Reshaping a nanobody against a Streptomyces STAS domain

A phenylalanine on a β-strand marked the middle of this site, with arginines along the strand and a helix bearing glutamates beside it. The target was a STAS domain-containing protein from an unclassified Streptomyces, and the binder was a 119-residue nanobody. All structures and changes in binding described here came from computer prediction, with nothing measured at the bench.

Target sequence: MTVRTMFSRVPGTRRLLCRGELDTDTVPALAELAEEARTDETGPLVLDMREVTFADSSAVNLLVGLRRDGPVVLIGPLSPSTRRVLEITGVLHFLEVVHADRATGGLAGGR

Starting nanobody: QVQLVESGGGLVQAGGSLRLSCGASGTNVRIYSAGWYRQASGKQRELVASITSDGSTKYADSVKGRFTISRDNAKNTVYLQMNSLKPEDTAVYYCKALLKYGNVYEIYWGQGTQVTVSS

The predicted pose of the binder on its target:
């Protein structure tokens, strides 16, 4: 059963909620949300990756480009496959990953 | 409520034509990108044609030159013009679209529309 792909921006913030697959078909939409968030708000771009089930080289390229343009924080835990892709490509070298505490609802990046 | 609805399927003789439509409806909803897929009985679902947000298109080799995907952003609709139909084109045709509404992008599938090509 495939998780339905959905990306959304939390209104008034630079938080993007990501679910499903980040690939060549979906990454352009996520890039658009990121650009809108950076245009409309200030502070680090926060990508909630907890429900991402797949990421490929297009996702890696997006994350590299976003980090080049400003601070980026990922909210984990990342799925094992997503973490492996980001580790192998070296992307985690450039990005902060913050784990949300399930008990507190703590999307505490930037607390 | 966001919906993605296909229409235009039916029964047609070999050599004939059909035009499938896929419309998105809902408050402030727009089609960002879309594709048509088909599934013949006992087969895996396959991409037939796709169209990006900037209008670039791709086609399966089996339909090139016969099928044309297009979009009308004002009507929030994607079309598949199917010409020179063959019995091998018989399948359920599904629209898949990445829809934008508010601050959300989300993939939707239509329910499917049957296309049957008789010899």
């Amino acid at each position: 059963m495939t998780v339905r792909t959905m990306f959304s921006r939390v209104p008034g913030t630079r938080r993007l909620l990501c679910r499903g697959e980040l690939d060549t078909d979906t990454v352009p939409a996520l890039a658009e949300l990121a650009e809108e968030a950076r245009t409309d708000e200030t502070g680090p771009l926060v990508l909630d990756m907890r429900e991402v089930t797949f990421a490929d080289s297009s996702a890696v390229n997006l994350l590299v480009g976003l980090r080049r343009d400003g601070p980026v924080v990922l909210i984990g835990p990342l799925s094992p496959s997503t973490r492996r892709v980001l580790e192998i490509t070296g992307v985690l070298h450039f990005l902060e990953v913050v784990h949300a505490d399930r008990a507190t609802g703590g999307l505490a990046g930037g607390r | 409520q966001v919906q993605l609805v296909e229409s235009g399927g039916g029964l047609v003789q070999a050599g004939g034509s059909l035009r499938l439509s896929c419309g998105a409806s809902g408050t402030n909803v727009r089609i960002y990108s879309a594709g048509w897929y088909r599934q013949a009985s006992g087969k895996q679902r396959e991409l037939v044609a796709s169209i990006t947000s900037d209008g670039s298109t791709k086609y399966a080799d089996s339909v090139k030159g016969r099928f044309t995907i297009s979009r009308d952003n004002a009507k929030n609709t994607v079309y598949l013009q199917m010409n020179s139909l063959k019995p091998e084109d018989t399948a359920v045709y599904y629209c898949k679209a990445l829809l934008k509404y508010g601050n959300v992008y989300e993939i939707y599938w239509g329910q499917g529309t049957q296309v049957t090509v008789s010899s």

Residues are numbered sequentially along each chain, without an antibody numbering scheme. In the starting model, the binder's CDR3 loop ran along the target strand, with Asn103, Tyr105 and Ile107 making backbone hydrogen bonds to the target's Arg9, Phe7 and Thr5. Tyr32 of CDR1 rested on the helix. Each design was made from, and compared with, the best sequence so far, called the template.

1. With the binder's Tyr108 changed to Glu, the nanobody was predicted to be an inferior binder. This CDR3 tyrosine had only grazed the target's Arg4, and the glutamate formed a salt bridge with it. The binder's Lys100 also gained a bridge to target Glu32, but Tyr32 lost its hold on that residue and Glu106 lost its bridge to target Arg19. The new charge pairs apparently did not repay those losses.

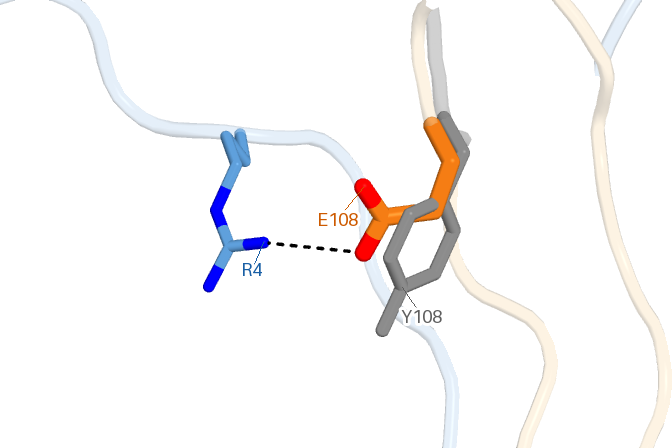
Tyr108 to Glu beside the target's Arg4, with the old side chain gray, the new one orange and target residues blue. Each close-up shows one of several predicted models, with close polar atoms joined by dashes; the discussion ignores those that don't recur across predictions.

2. The sequence containing Leu98 to Arg, in CDR3, was predicted to bind far more loosely. The leucine had lightly brushed the target's Asp25, Thr26 and Ala29, and the variant could not be placed reliably. Despite the nearby aspartate, a long, charged side chain probably suited this partly nonpolar spot poorly.

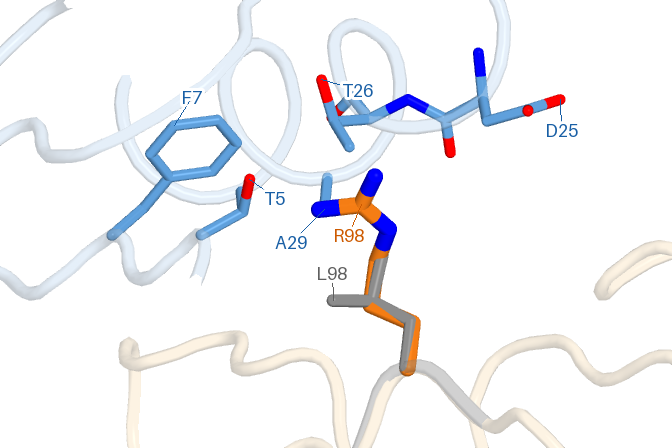
Leu98 to Arg, laid onto the template's pose, with target Phe7, Asp25, Thr26 and Ala29.

3. Changing the binder's Tyr105 to Asp greatly loosened the modelled grip. The tyrosine had lain against the target's Ala29 and Leu33 and hydrogen-bonded to Glu32. No dependable pose emerged for aspartate, which would be expected to give up that nonpolar cover and bring negative charge toward an acidic helix.

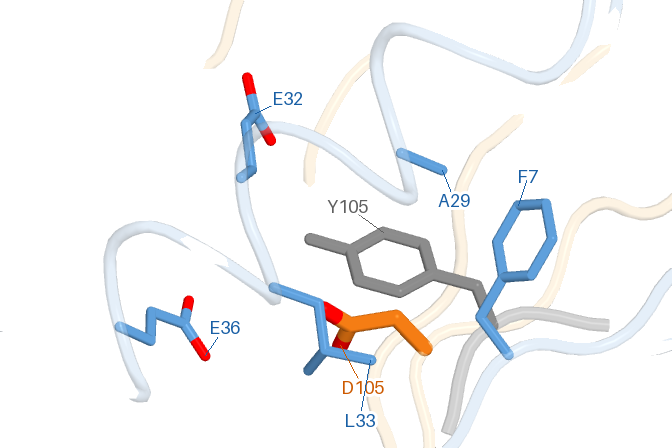
Tyr105 to Asp among target Phe7, Ala29, Glu32, Leu33 and Glu36.

4. With Tyr32 to Ile and Asn103 to Thr installed, the nanobody was a far inferior binder by prediction. Its Tyr32 had covered the target's Pro28, Ala29 and Glu32 and hydrogen-bonded to that glutamate, which an isoleucine side chain cannot do. Asn103 had held target Arg9 through the backbone. The new pose was uncertain, and neither change could be blamed alone.

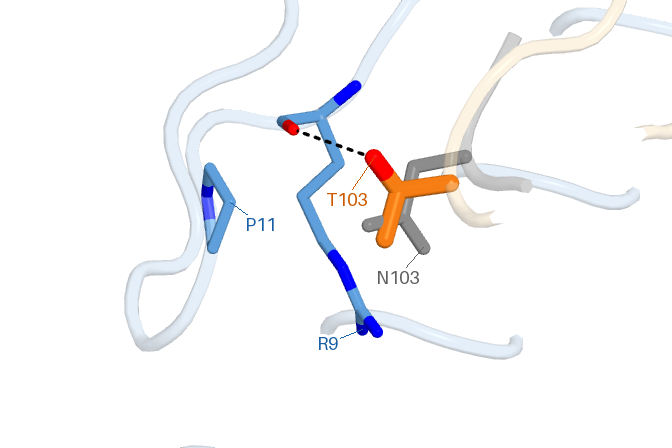
Asn103 to Thr near target Arg9 and Pro11.

5. The sequence with Tyr105 changed to Ile was computed to bind more loosely. Isoleucine kept the backbone bond and touched the target's Phe7, Ala29 and Leu33, but the hydrogen bond to Glu32 disappeared. The binder's Arg30 picked up that glutamate, while Val104 slipped from target Ser8 and Glu106 lost its packing on Arg4 and its bridge to Arg19. Nonpolar contact seemed to replace only part of the tyrosine's role.

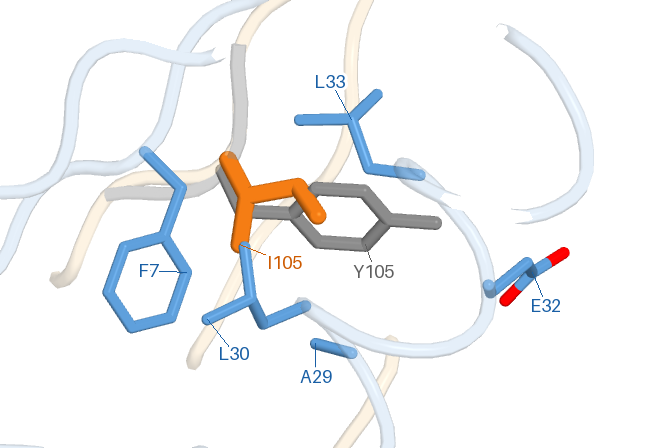
Tyr105 to Ile with target Phe7, Ala29, Leu30, Glu32 and Leu33.

6. Putting Leu in place of the template's Tyr105 sharply weakened the predicted grip. Like isoleucine, leucine lacked both the ring and the hydroxyl that could reach the target's Glu32. This time no trustworthy pose was found, so the contacts could not explain why it fared worse than its isomer.

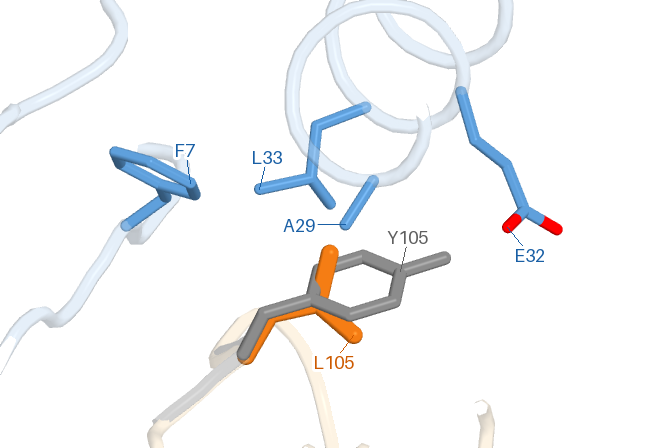
Tyr105 to Leu with target Phe7, Ala29, Glu32 and Leu33.

7. With Tyr32 to Leu and Tyr108 to Phe, the nanobody was expected to be a much poorer binder. Each change removed a hydroxyl, and the binder's position on the target became uncertain. Tyr32 had engaged the target helix closely while Tyr108 had only skimmed Arg4, making the former the likelier cause, though this was not isolated.

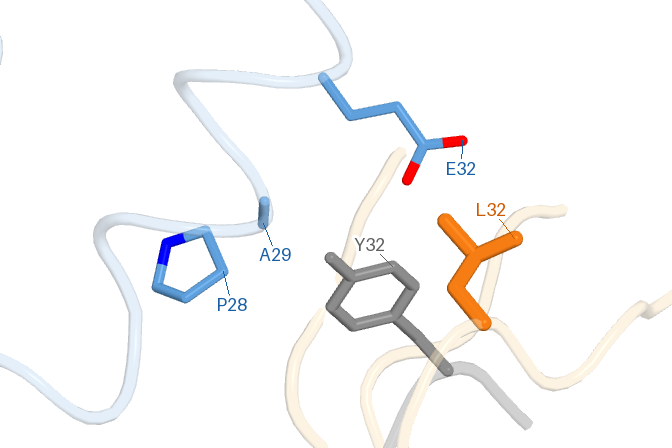
Tyr32 to Leu beside target Pro28, Ala29 and Glu32.

8. The sequence containing Ile107 to Val, in CDR3, bound more tightly in the prediction. Both residues lay against the target's Thr5 and shared a backbone hydrogen bond with it, so the contacts did not explain the gain. Valine may have fitted more easily while keeping the β-branched shape that favors strands. This design became the template.

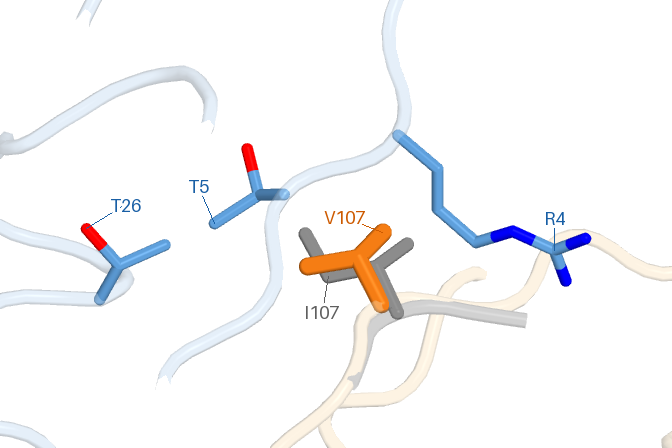
Ile107 to Val with target Arg4, Thr5 and Thr26.

9. Grafting Tyr105 to Trp onto the template greatly loosened its predicted grip. The tyrosine's contacts with the target's Ala29, Glu32 and Leu33 gave way to a pose too uncertain to read. Tryptophan is also aromatic, but it is bulkier and carries its hydrogen-bond donor in a different place.

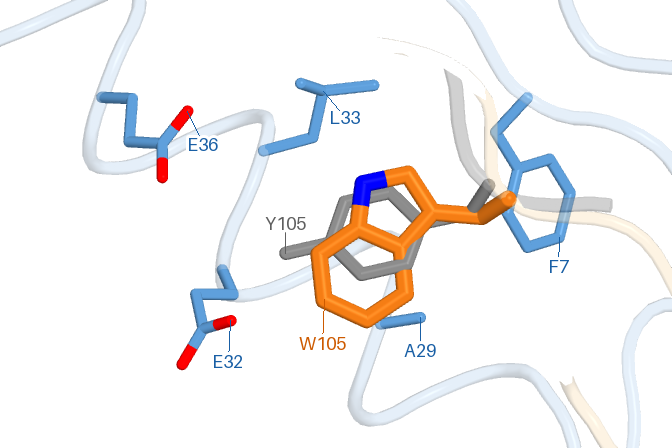
Tyr105 to Trp among target Phe7, Ala29, Glu32, Leu33 and Glu36.

10. With Arg30 to Ala and Val107 to Ala installed, the nanobody was modelled as a far inferior binder. Position 30, in CDR1, had no lasting target contact before or after. Ala107 kept the backbone bond to the target's Thr5 but no longer nestled against it. Trimming this far may have left a gap, although losing the arginine could also have mattered.

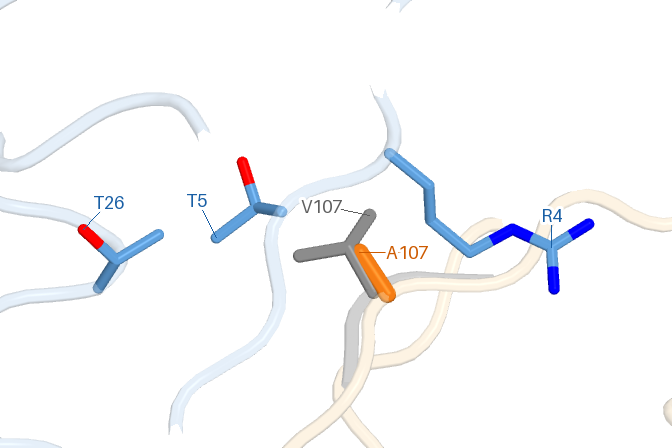
Val107 to Ala with target Arg4, Thr5 and Thr26.

11. The sequence containing Asn28 to Gly and Asn103 to Tyr was predicted to bind more tightly. Position 28, in CDR1, made no persistent contact in either form. Tyr103 gave up an extra hydrogen bond to the backbone of target Arg9, but kept the strand pairing and spread its contact from Arg9 to Pro11. Aromatic rings sit well against proline, a plausible reason, though the glycine may have contributed. Both changes entered the template.

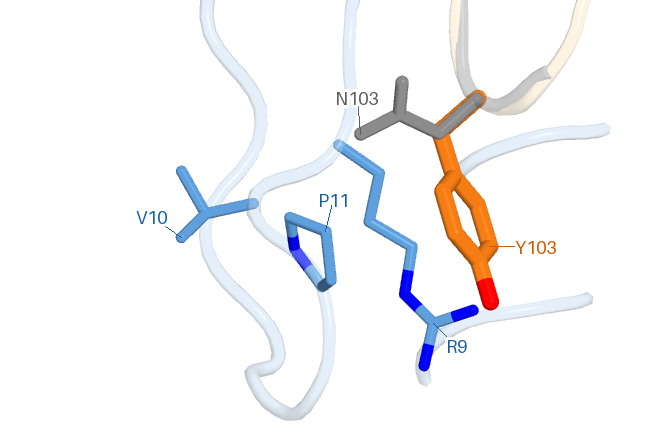
Asn103 to Tyr beside target Arg9, Val10 and Pro11.

12. Grafting on Val104 to Ala and Val107 to Leu greatly loosened the computed grip. Ala104 still touched the target's Ser8 but no longer reached Met6, while Leu107 kept the contacts with Thr5. The binder's Glu106 let go of target Arg4, and Tyr32 lost its hydrogen bond to Glu32. Both changes removed β-branching, which may have unsettled the paired strand.

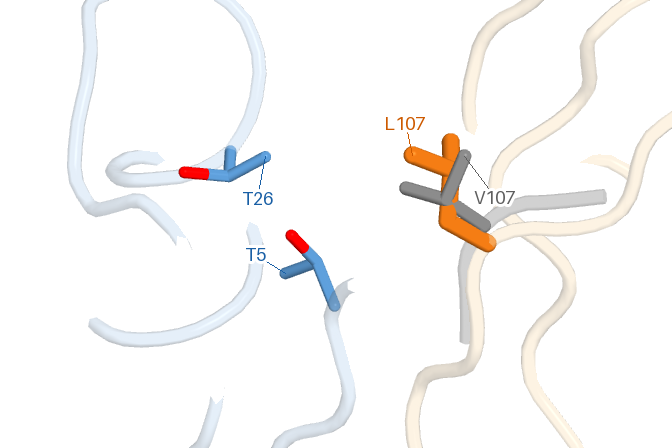
Val107 to Leu with target Thr5 and Thr26.

13. With Tyr103 and Tyr108 both changed to Arg, the nanobody was predicted to be an inferior binder. Arg103 lost the contact with target Pro11 and sat close to Arg9, while Arg108 took over the tyrosine's place against target Arg4. The binder's Glu106 also lost its bridge to Arg19. Repulsion between like charges probably cost something, at either position or both.

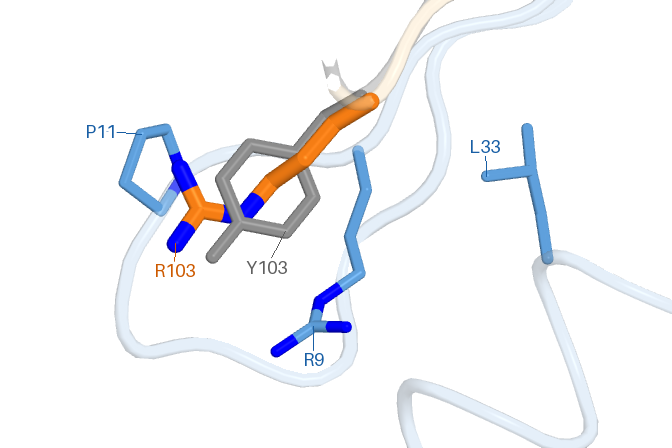
Tyr103 to Arg with target Arg9, Pro11 and Leu33.

14. The sequence containing Lys58 to Asn bound with about the same predicted tightness. Neither side chain at this CDR2 position stayed in touch with the target, so removing the charge presumably mattered little. The template kept its lysine.

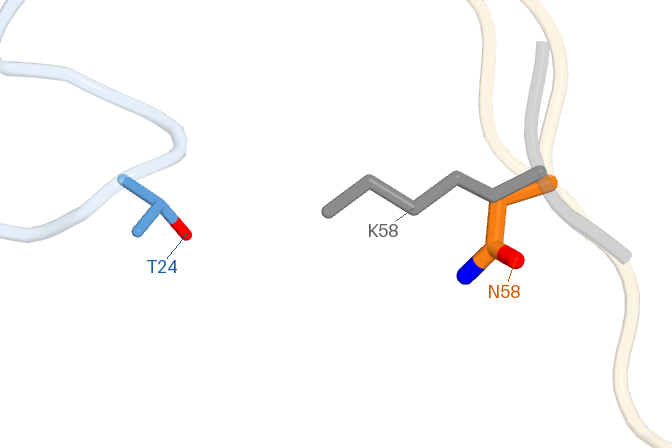
Lys58 to Asn, shown with target Thr24.

15. Changing the template's Val104 to Thr improved its modelled grip. Threonine has nearly the shape of valine, with a hydroxyl in place of a methyl group. It preserved the fit against the target's Met6 and Ser8 and added a hydrogen bond to Ser8, the likely source of the gain. The change was carried forward.

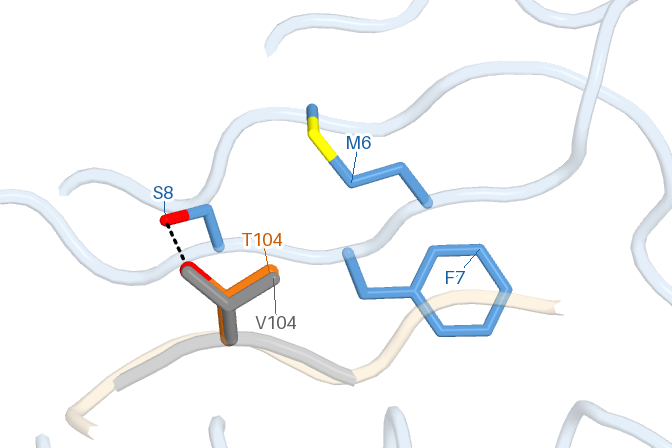
Val104 to Thr alongside target Met6, Phe7 and Ser8.

16. With Tyr32 to Thr and Tyr105 to Arg installed, the nanobody was expected to be a far inferior binder. Thr32 lost touch with the target helix. Arg105 stayed against Ala29 and Leu33 and formed salt bridges with target Glu32 and Glu36, and the binder's Lys96 gained one with Asp25. However, its Lys100 lost Glu36, and Thr104 and Glu106 no longer lay against target Ser8 and Arg4. The added charge pairs apparently could not make up for the lost fit.

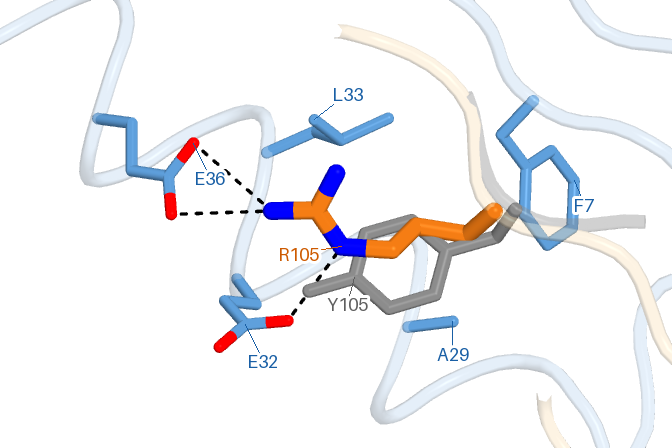
Tyr105 to Arg among target Phe7, Ala29, Glu32, Leu33 and Glu36.

17. The sequence containing Leu98 to Met and Lys100 to Arg was computed to bind more tightly. Where leucine had made glancing contact, methionine settled against the target's Phe7, Thr26 and Ala29. Arg100 kept the lysine's salt bridge to target Glu36. A flexible, uncharged chain filling the space by Phe7 was a plausible explanation, but the changes were not tested apart. Both joined the template.

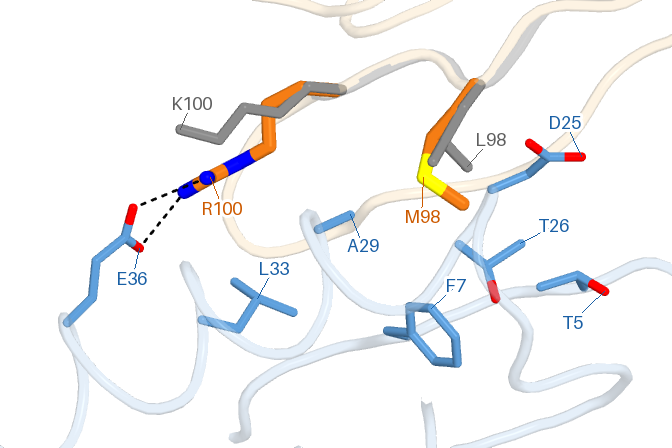
Leu98 to Met and Lys100 to Arg with target Phe7, Thr26, Ala29 and Glu36.

18. Grafting Tyr105 to Trp onto this later template greatly loosened its predicted grip. Tryptophan kept the backbone bond to target Phe7 and lay against Ala29, Glu32 and Leu33, but made no hydrogen bond to Glu32. Elsewhere, the binder's Tyr32 gained a hydrogen bond to the backbone of target Pro28, Tyr103 gained one to Ser8, and Arg100 bridged to Glu32. The missing tyrosine bond may have mattered, though the contacts did not fully explain so large a drop.

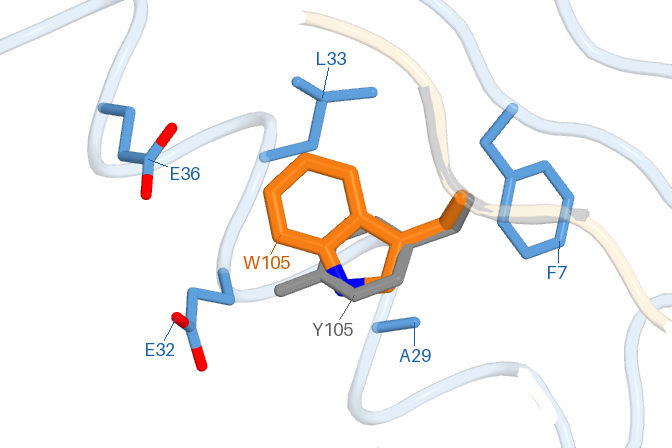
Tyr105 to Trp in the later template, with target Phe7, Ala29, Glu32, Leu33 and Glu36.

The best design overall was design 17, predicted to bind far better than the start and with a confidently modelled interface. It carried Asn28 to Gly, Leu98 to Met, Lys100 to Arg, Asn103 to Tyr, Val104 to Thr and Ile107 to Val.

Final nanobody: QVQLVESGGGLVQAGGSLRLSCGASGTGVRIYSAGWYRQASGKQRELVASITSDGSTKYADSVKGRFTISRDNAKNTVYLQMNSLKPEDTAVYYCKAMLRYGYTYEVYWGQGTQVTVSS

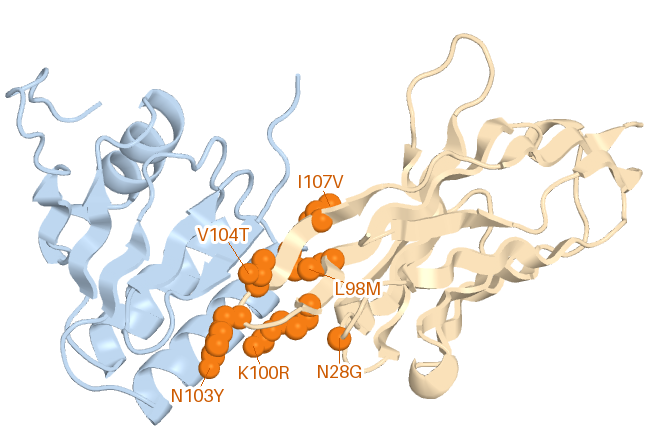
The whole final complex, with the target pale blue, the binder pale orange and side chains that differ from the start as orange spheres.

The predictions favored a CDR3 that paired its backbone with the target's Thr5, Phe7 and Arg9. Along that stretch they preferred small β-branched side chains, with valine at binder position 107 against Thr5 and threonine at 104 bonding to Ser8. The best design also placed an aromatic ring at 103 against Pro11 and kept Glu106 to meet Arg4 and Arg19.

Toward the helix, the predictions favored tyrosines at binder positions 105 and 32, each combining nonpolar contact with a hydrogen bond to target Glu32. Every replacement at 105 fared worse, as did every design altering 32, though always alongside another change. Methionine at 98, against Phe7, and arginine at 100, facing Glu36, were favored as a pair. The predictions argued against charge at 98, arginines facing the target's own arginines, paired changes that stripped β-branching from the strand, and new salt bridges bought at the cost of existing fit.